# Fitting a minibinder to the helices of ImmR

Let's begin with the surface our binder covers. The target is the HTH-type transcriptional regulator ImmR from Ruminococcus. The site spans its C-terminal helices and a patch earlier in the chain, and it mixes hydrophobic side chains with charged ones.

Here is the target: MFDNRLKKLRMAKNLTQEEVAKALGLPKTTYCNYERDEREPSAMTLLKISAYFGVSLDYLCGNEGEKNSPPPQSDEEAKIIDALKVLEDSEIKDLDKYVDFLLFKRGLL

And here is the starting minibinder, with 76 residues and three helices: SNPFLSPEEEALVAEISPEKDSPAGIEMARMKIANYTIFLMRMVRKTGGKDKELAELLQEMIDAIMFLAKKRLAQQ

This is the structural model for those sequences.
Amino acid sequence: MFDNRLKKLRMAKNLTQEEVAKALGLPKTTYCNYERDEREPSAMTLLKISAYFGVSLDYLCGNEGEKNSPPPQSDEEAKIIDALKVLEDSEIKDLDKYVDFLLFKRGLL
Amino acid sequence: SNPFLSPEEEALVAEISPEKDSPAGIEMARMKIANYTIFLMRMVRKTGGKDKELAELLQEMIDAIMFLAKKRLAQQ
């Protein structure tokens, strides 16, 4: 799944596995197994890891996705990307706070 | 004020969410929102909509995005 990208992200921030595991609310052994691709995290845990390191899920999971925006695979996905492109900066700020709130109340932030 | 958050919720979020004051920070936020929404769409599709927590999070995000986008189209 990660193919060492999770380890590279941690090491770039000069953090130990224990420090990252504590920050994510995970046992150290569980986090270690994620880095070694011996265990796959749940969808919610992937969101938490993505938010913690500030990287896209496509980058994290080794898809050919861009660091900037994910490529759409359907008309529905393209509609979301197009909607976000037309929003003003103030609307993106409001939406970003709302998204952070939604993640926080689910224990992901 | 934020159309999605009560004043109490906004105060809570101010403690957990850094302000995005630069154009680069705003573009990072736009990409983050896109990444999360598309990931959720794919995971809800994979689970056939049976994971209610994922489906609820996705719906809340889509509703917020489309509310703002539709409001802008109505102003044309």

Every structure and binding change you will hear about is computed by a prediction model, not measured. At each step we make replacements in the binder and compare the variant with the running best.

## Step 1: L12I+R42K+L54A

L12, in helix 1, touches target F104. R42, in helix 2, meets target Q73, pairs with E77 and hydrogen-bonds to the P71 backbone. L54, in helix 3, rests against target A43 and M44.

For this trio, predicted binding is higher, and it becomes the running best. I12 keeps F104, while K42 and A54 only graze their partners. Binder L57 gains target L103, but with several other contacts lost, the improvement has no clear explanation.

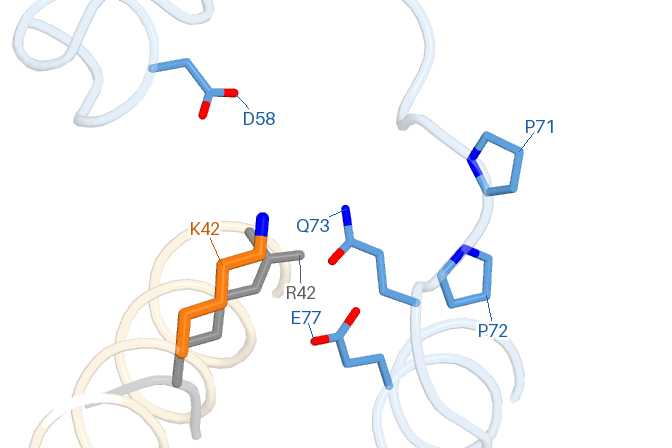
R42K near target P71, Q73 and E77, with the old side chain gray, the new one orange and target residues blue. Here and below, any dashes link polar atoms that lie close in one sampled model; a bond that most other predictions lack is treated as absent in the text.

## Step 2: I16L+K20S+F39Y

I16 touches target F104, and loop residue K20 forms a salt bridge with target D96. F39, in helix 2, nestles among target A43, L46, L47 and L57.

Against the running best, the predicted advantage goes to the running best. L16 keeps F104, S20 loses D96, and Y39 loses L46. A hydroxyl may suit that hydrophobic patch poorly, though we can't single it out.

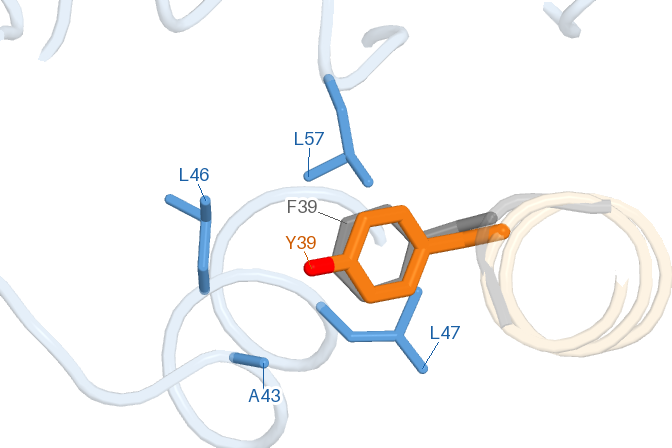
F39Y among target A43, L46, L47 and L57.

## Step 3: V13M+E19D+R45T

V13, in helix 1, contacts target K97 and F101. Loop residue E19 pairs with target K97, and R45, in helix 2, with target E77.

This variant behaves in the model as an equivalent binder, so we leave it. M13 additionally reaches D100 and F104, D19 keeps its salt bridge, and T45 lets go. Perhaps gains and losses cancel.

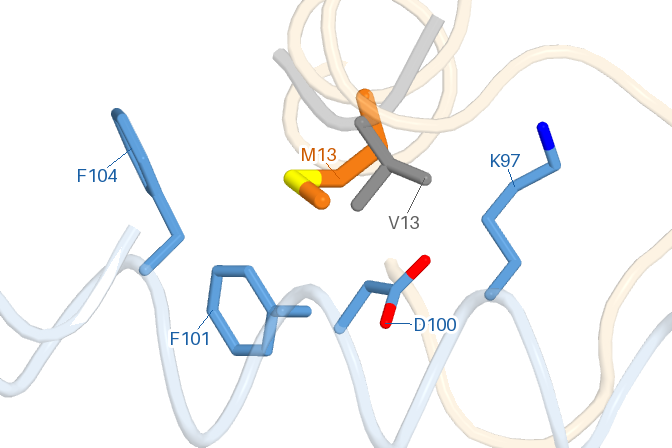
V13M beside target K97, D100, F101 and F104.

## Step 4: N2M+L57R+M61L

N2, near the binder's N-terminus, hydrogen-bonds to the backbone of target D94. In helix 3, L57 lies against target M44, L102, L103 and R106, and M61 against V99.

Here is the call: predicted binding is far down, and we discard the variant. M2 loses its hold and L61 shifts to Y98. R57 keeps only L102 and approaches positively charged K105. Putting charge into a hydrophobic contact, beside a like charge, is a plausible cause.

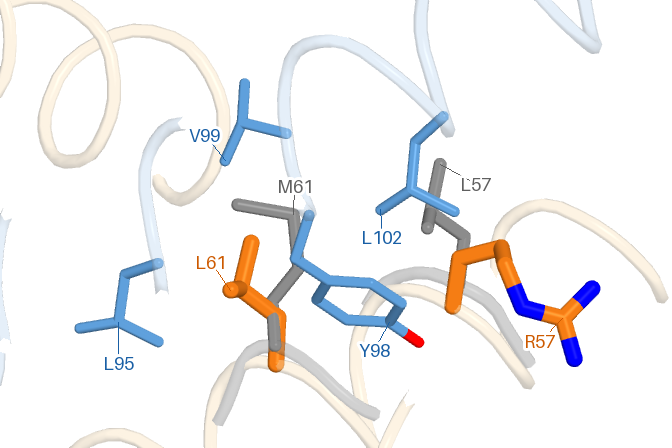
L57R and M61L near target Y98, V99 and L102, with the old binder laid onto the new pose.

## Step 5: Y36R

Y36, midway along helix 2, touches target L47, L57, V99 and L103.

With Y36R, the binder is predicted to grip better, and we carry it forward. R36 trades those hydrophobic contacts for a salt bridge with target D100, and binder L40 now reaches target L47. This lone replacement earns the credit, probably because arginine's long, flexible chain delivers a positive charge to that acid.

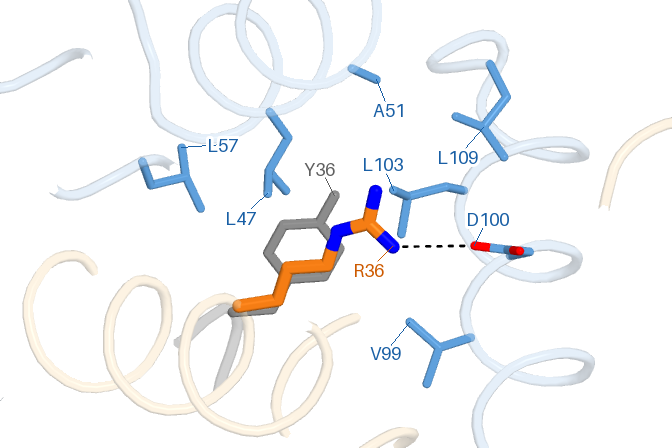
Y36R amid target L47, L57, V99, D100 and L103.

## Step 6: E9L+S17E+E60T

E9, in helix 1, touches target F101, and loop residue S17 hydrogen-bonds to target D100. E60, in helix 3, contacts target L102 and pairs with R106.

Predicted binding after these replacements is weaker, so we drop them. L9 keeps F101, and T60 touches Y98 and L102 without the salt bridge. E17 sets a negative charge beside D100, and repulsion there is a likely contributor.

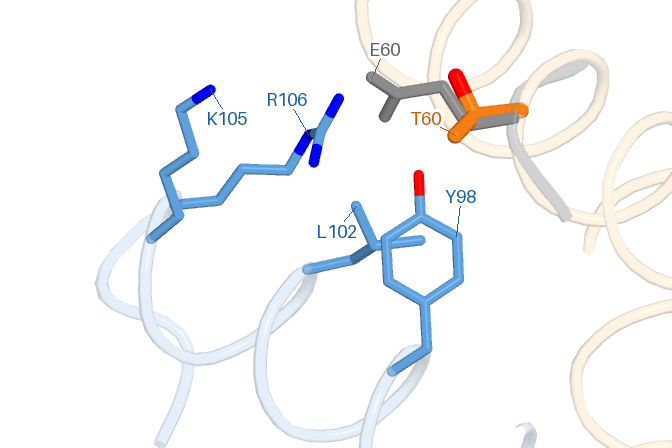
E60T near target Y98, L102, K105 and R106.

## Step 7: A29K+K32I+R36I

These all sit in helix 2. A29 touches target D96, K32 pairs with D96 and D100, and R36 with D100.

For this set, predicted binding is far lower, and the running best stays. K29 pairs with D96, but I32 finds no lasting partner and I36 touches only L47. The new lysine apparently cannot make up for stripping the positive charges from around D100.

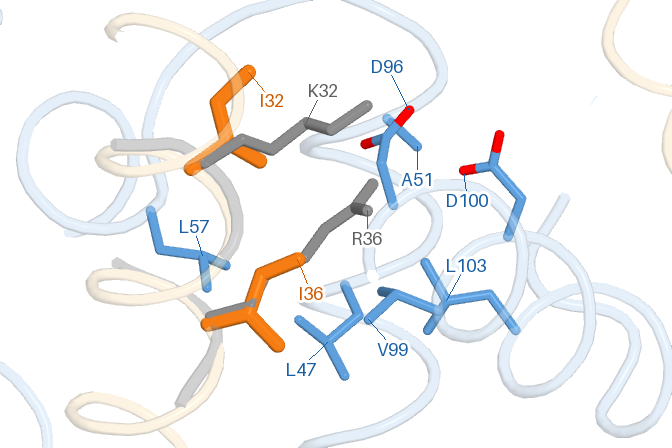
R36I and K32I near target L47, D96 and D100.

## Step 8: L57M

We return to binder L57, against target M44, L102, L103 and R106.

In the modelled comparison, the advantage lies with the running best, which we keep. M57 touches the same residues, so its contacts don't explain the drop. Elsewhere, binder E53 and E56 pair with target R106, while K32 loses target D100 and L40 loses target L47. Leucine's branched shape may simply fit better.

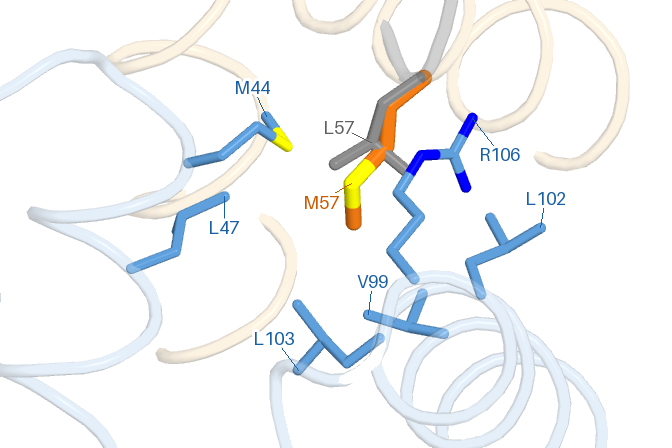
L57M among target M44, L102, L103 and R106.

## Step 9: N35Q

N35, in helix 2, only brushes target S56, L57 and D58.

Variant N35Q behaves as the running best's equal in the prediction, and is set aside. The longer Q35 hydrogen-bonds to D58, but that bond may merely replace one with water.

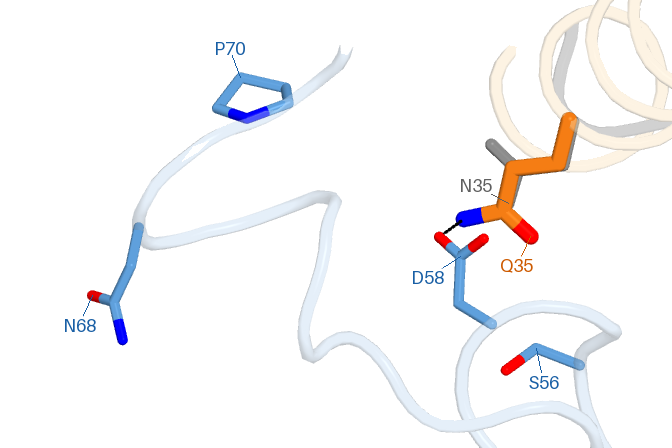
N35Q beside target S56 and D58.

## Step 10: K20L+R45Q+R72Q

K20 pairs with target D96, and R45 with target E77. R72, late in helix 3, bonds to the backbone of target V86 and pairs with E88 and E91.

The computed call is that binding is flat, so nothing carries forward. L20 lies against K93 and D96, bonding to K93 through its backbone. Q45 disengages, and Q72 hydrogen-bonds to E91. These salt bridges seem dispensable, at least with such substitutes.

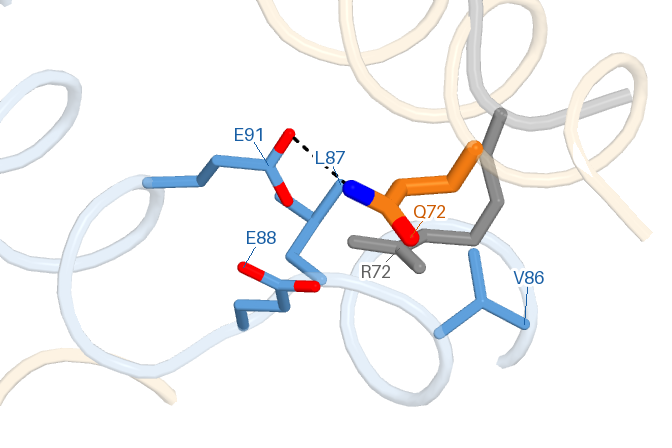
R72Q near target V86, E88 and E91.

## Step 11: D21E+A29V+F39L

Loop residue D21 pairs with target K93, A29 touches target D96, and F39 occupies the patch around target L46 and L47.

With these replacements, the modelled grip is worse, and we pass. E21 loses its partner, V29 adds I92, and L39 touches only L57 and C61. Leucine may be too small here, although the lost salt bridge could also matter.

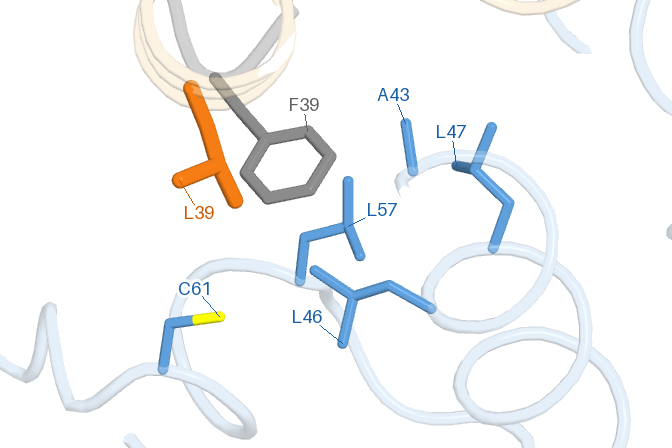
F39L near target A43, L46, L47, L57 and C61.

## Step 12: R36I+F39Q+M43E

Along helix 2, R36 pairs with target D100, F39 fills its hydrophobic patch, and M43 touches target A43.

Expected binding after this combination is weaker, so it goes no further. I36 touches target L57, Q39 keeps only A43, and E43 moves to S42. We have removed charge near an acid and put polar groups against a hydrophobic surface, and either could hurt.

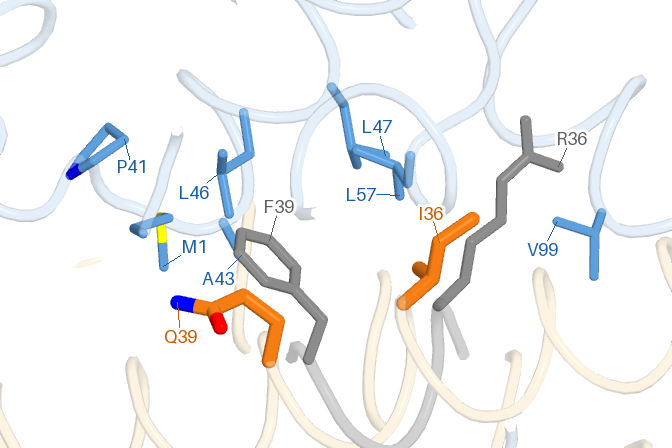
F39Q and R36I near target A43, L46, L47 and L57.

## Step 13: L40I

L40, in helix 2, leans on target L47.

For L40I, computed binding is lower, and leucine stays. I40 still touches L47, but neighboring binder F39 no longer does. Isoleucine branches closer to the backbone, which may disturb the shared packing.

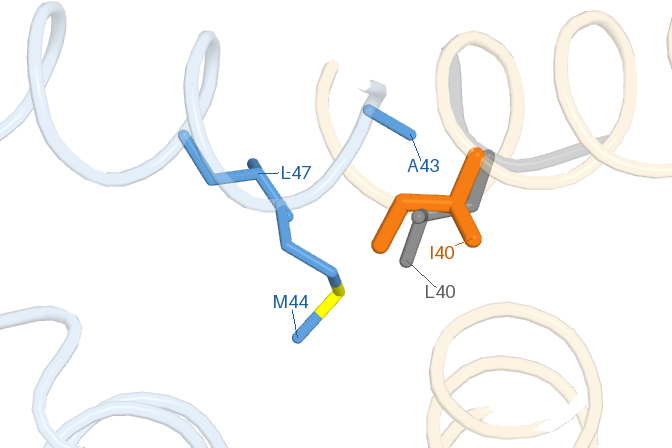
L40I beside target A43, M44 and L47.

## Step 14: P3Y

P3, in the N-terminal loop, rests against target D94.

P3Y versus the running best is a predicted tie, so we keep proline. Y3 hydrogen-bonds to D94 through its backbone, which now has the NH that proline lacks. The ring finds no steady partner, perhaps explaining why little changes.

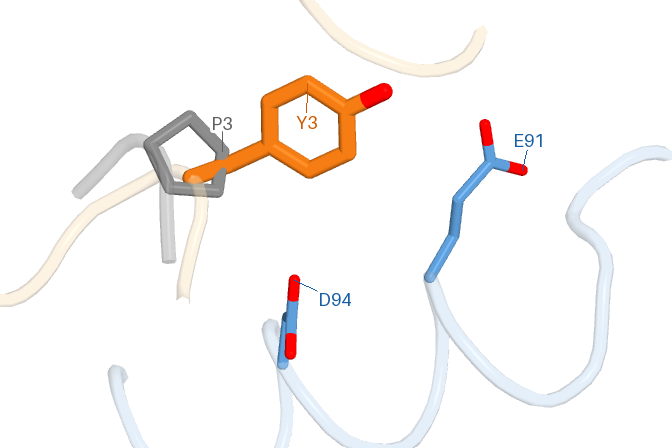
P3Y near target E91 and D94.

## Step 15: S1T+F39W+L68M

S1 skims target D94, F39 contacts target A43, L46, L47 and L57, and L68, in helix 3, touches target L87 and E91.

This variant is modelled as an equivalent binder and isn't adopted. T1 still skims D94, and M68 adds L95. W39 gives up A43, L46 and L47, but touches L57 and C61 and hydrogen-bonds to D58. A large ring may compensate by finding another seat.

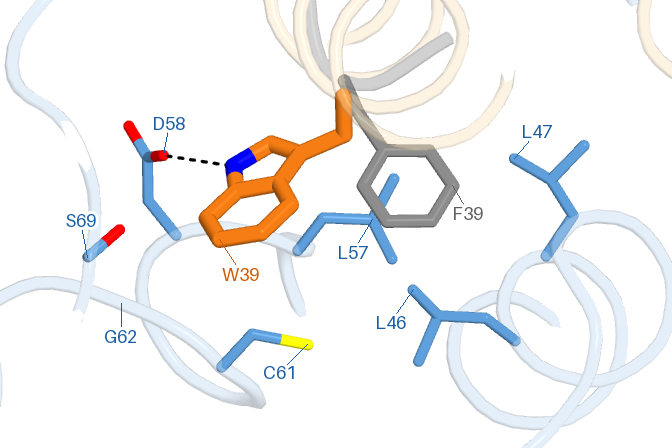
F39W near target L46, L47, L57, D58 and C61.

## Step 16: P3H

We revisit P3 and its contact with target D94.

The call for P3H is that predicted binding is flat, and the running best stands. H3 hydrogen-bonds to D94 through backbone and side chain alike. As with tyrosine, bonding at this probably exposed end seems to add little.

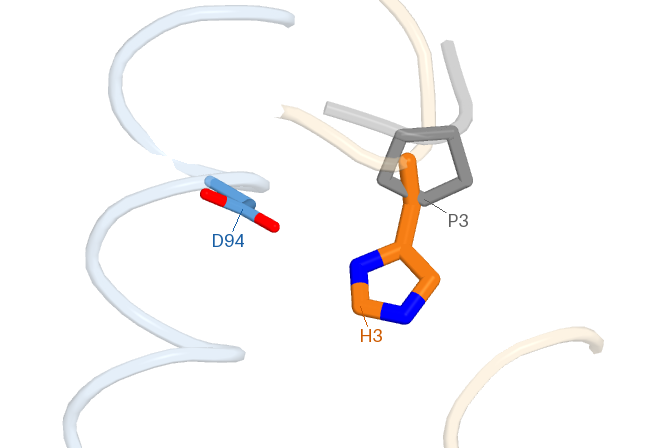
P3H beside target D94.

## Step 17: E9D+K20P+E60H

E9 touches target F101, K20 pairs with target D96, and E60 meets target L102 and R106.

With this trio, the predicted grip is about the same, so we leave it. D9 keeps F101, P20 touches K93, and H60 keeps L102. The salt bridges from positions 20 and 60 are gone, suggesting that neither is essential.

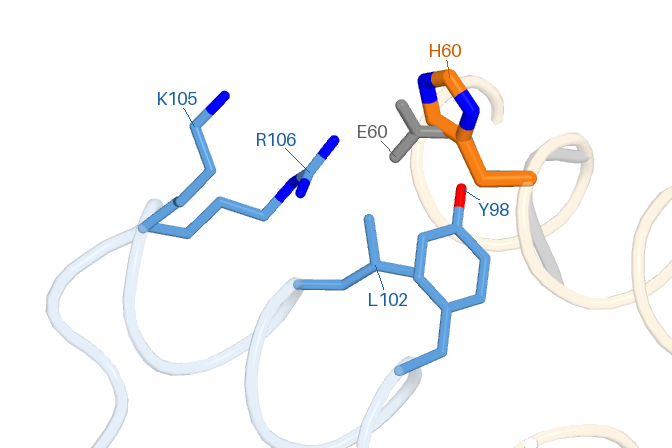
E60H near target Y98, L102, K105 and R106.

## What this target wants

Our best design is L12I+Y36R+R42K+L54A, with a confidently modelled interface and predicted binding far better than at the start.

Here is its sequence: SNPFLSPEEEAIVAEISPEKDSPAGIEMARMKIANRTIFLMKMVRKTGGKDKEAAELLQEMIDAIMFLAKKRLAQQ

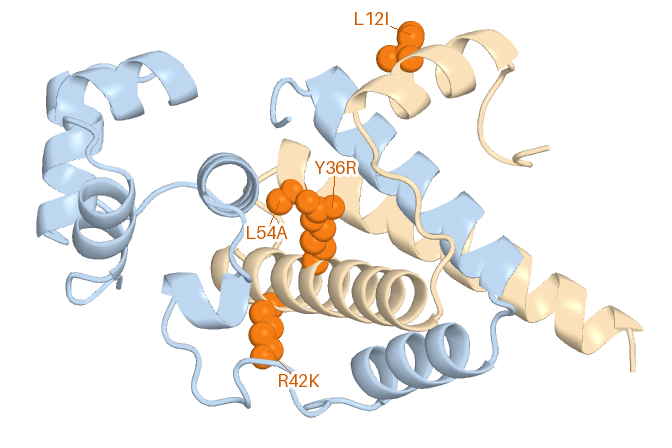
The final complex, with the target pale blue, the binder pale orange and the changed side chains as orange spheres.

The predictions favor positive charge facing target D96 and D100, supplied by binder K32 and especially R36, with no acid at binder position 17. They favor leucine at 40, against target L47, and at 57, against target M44, L102 and L103; even similar side chains fare worse. Position 39 appears to want phenylalanine or tryptophan, since every variant with tyrosine, leucine or glutamine falls behind, though always alongside other replacements.

Binder R30, I33 and I65 also hold the region around target L84, but remain untested. The salt bridges from binder positions 20, 45, 60 and 72 look negotiable, and extra hydrogen bonds at 3 and 35 bring no predicted gain. Above all, the predictions argue against removing the positive charges at 32 and 36, or adding one at 57.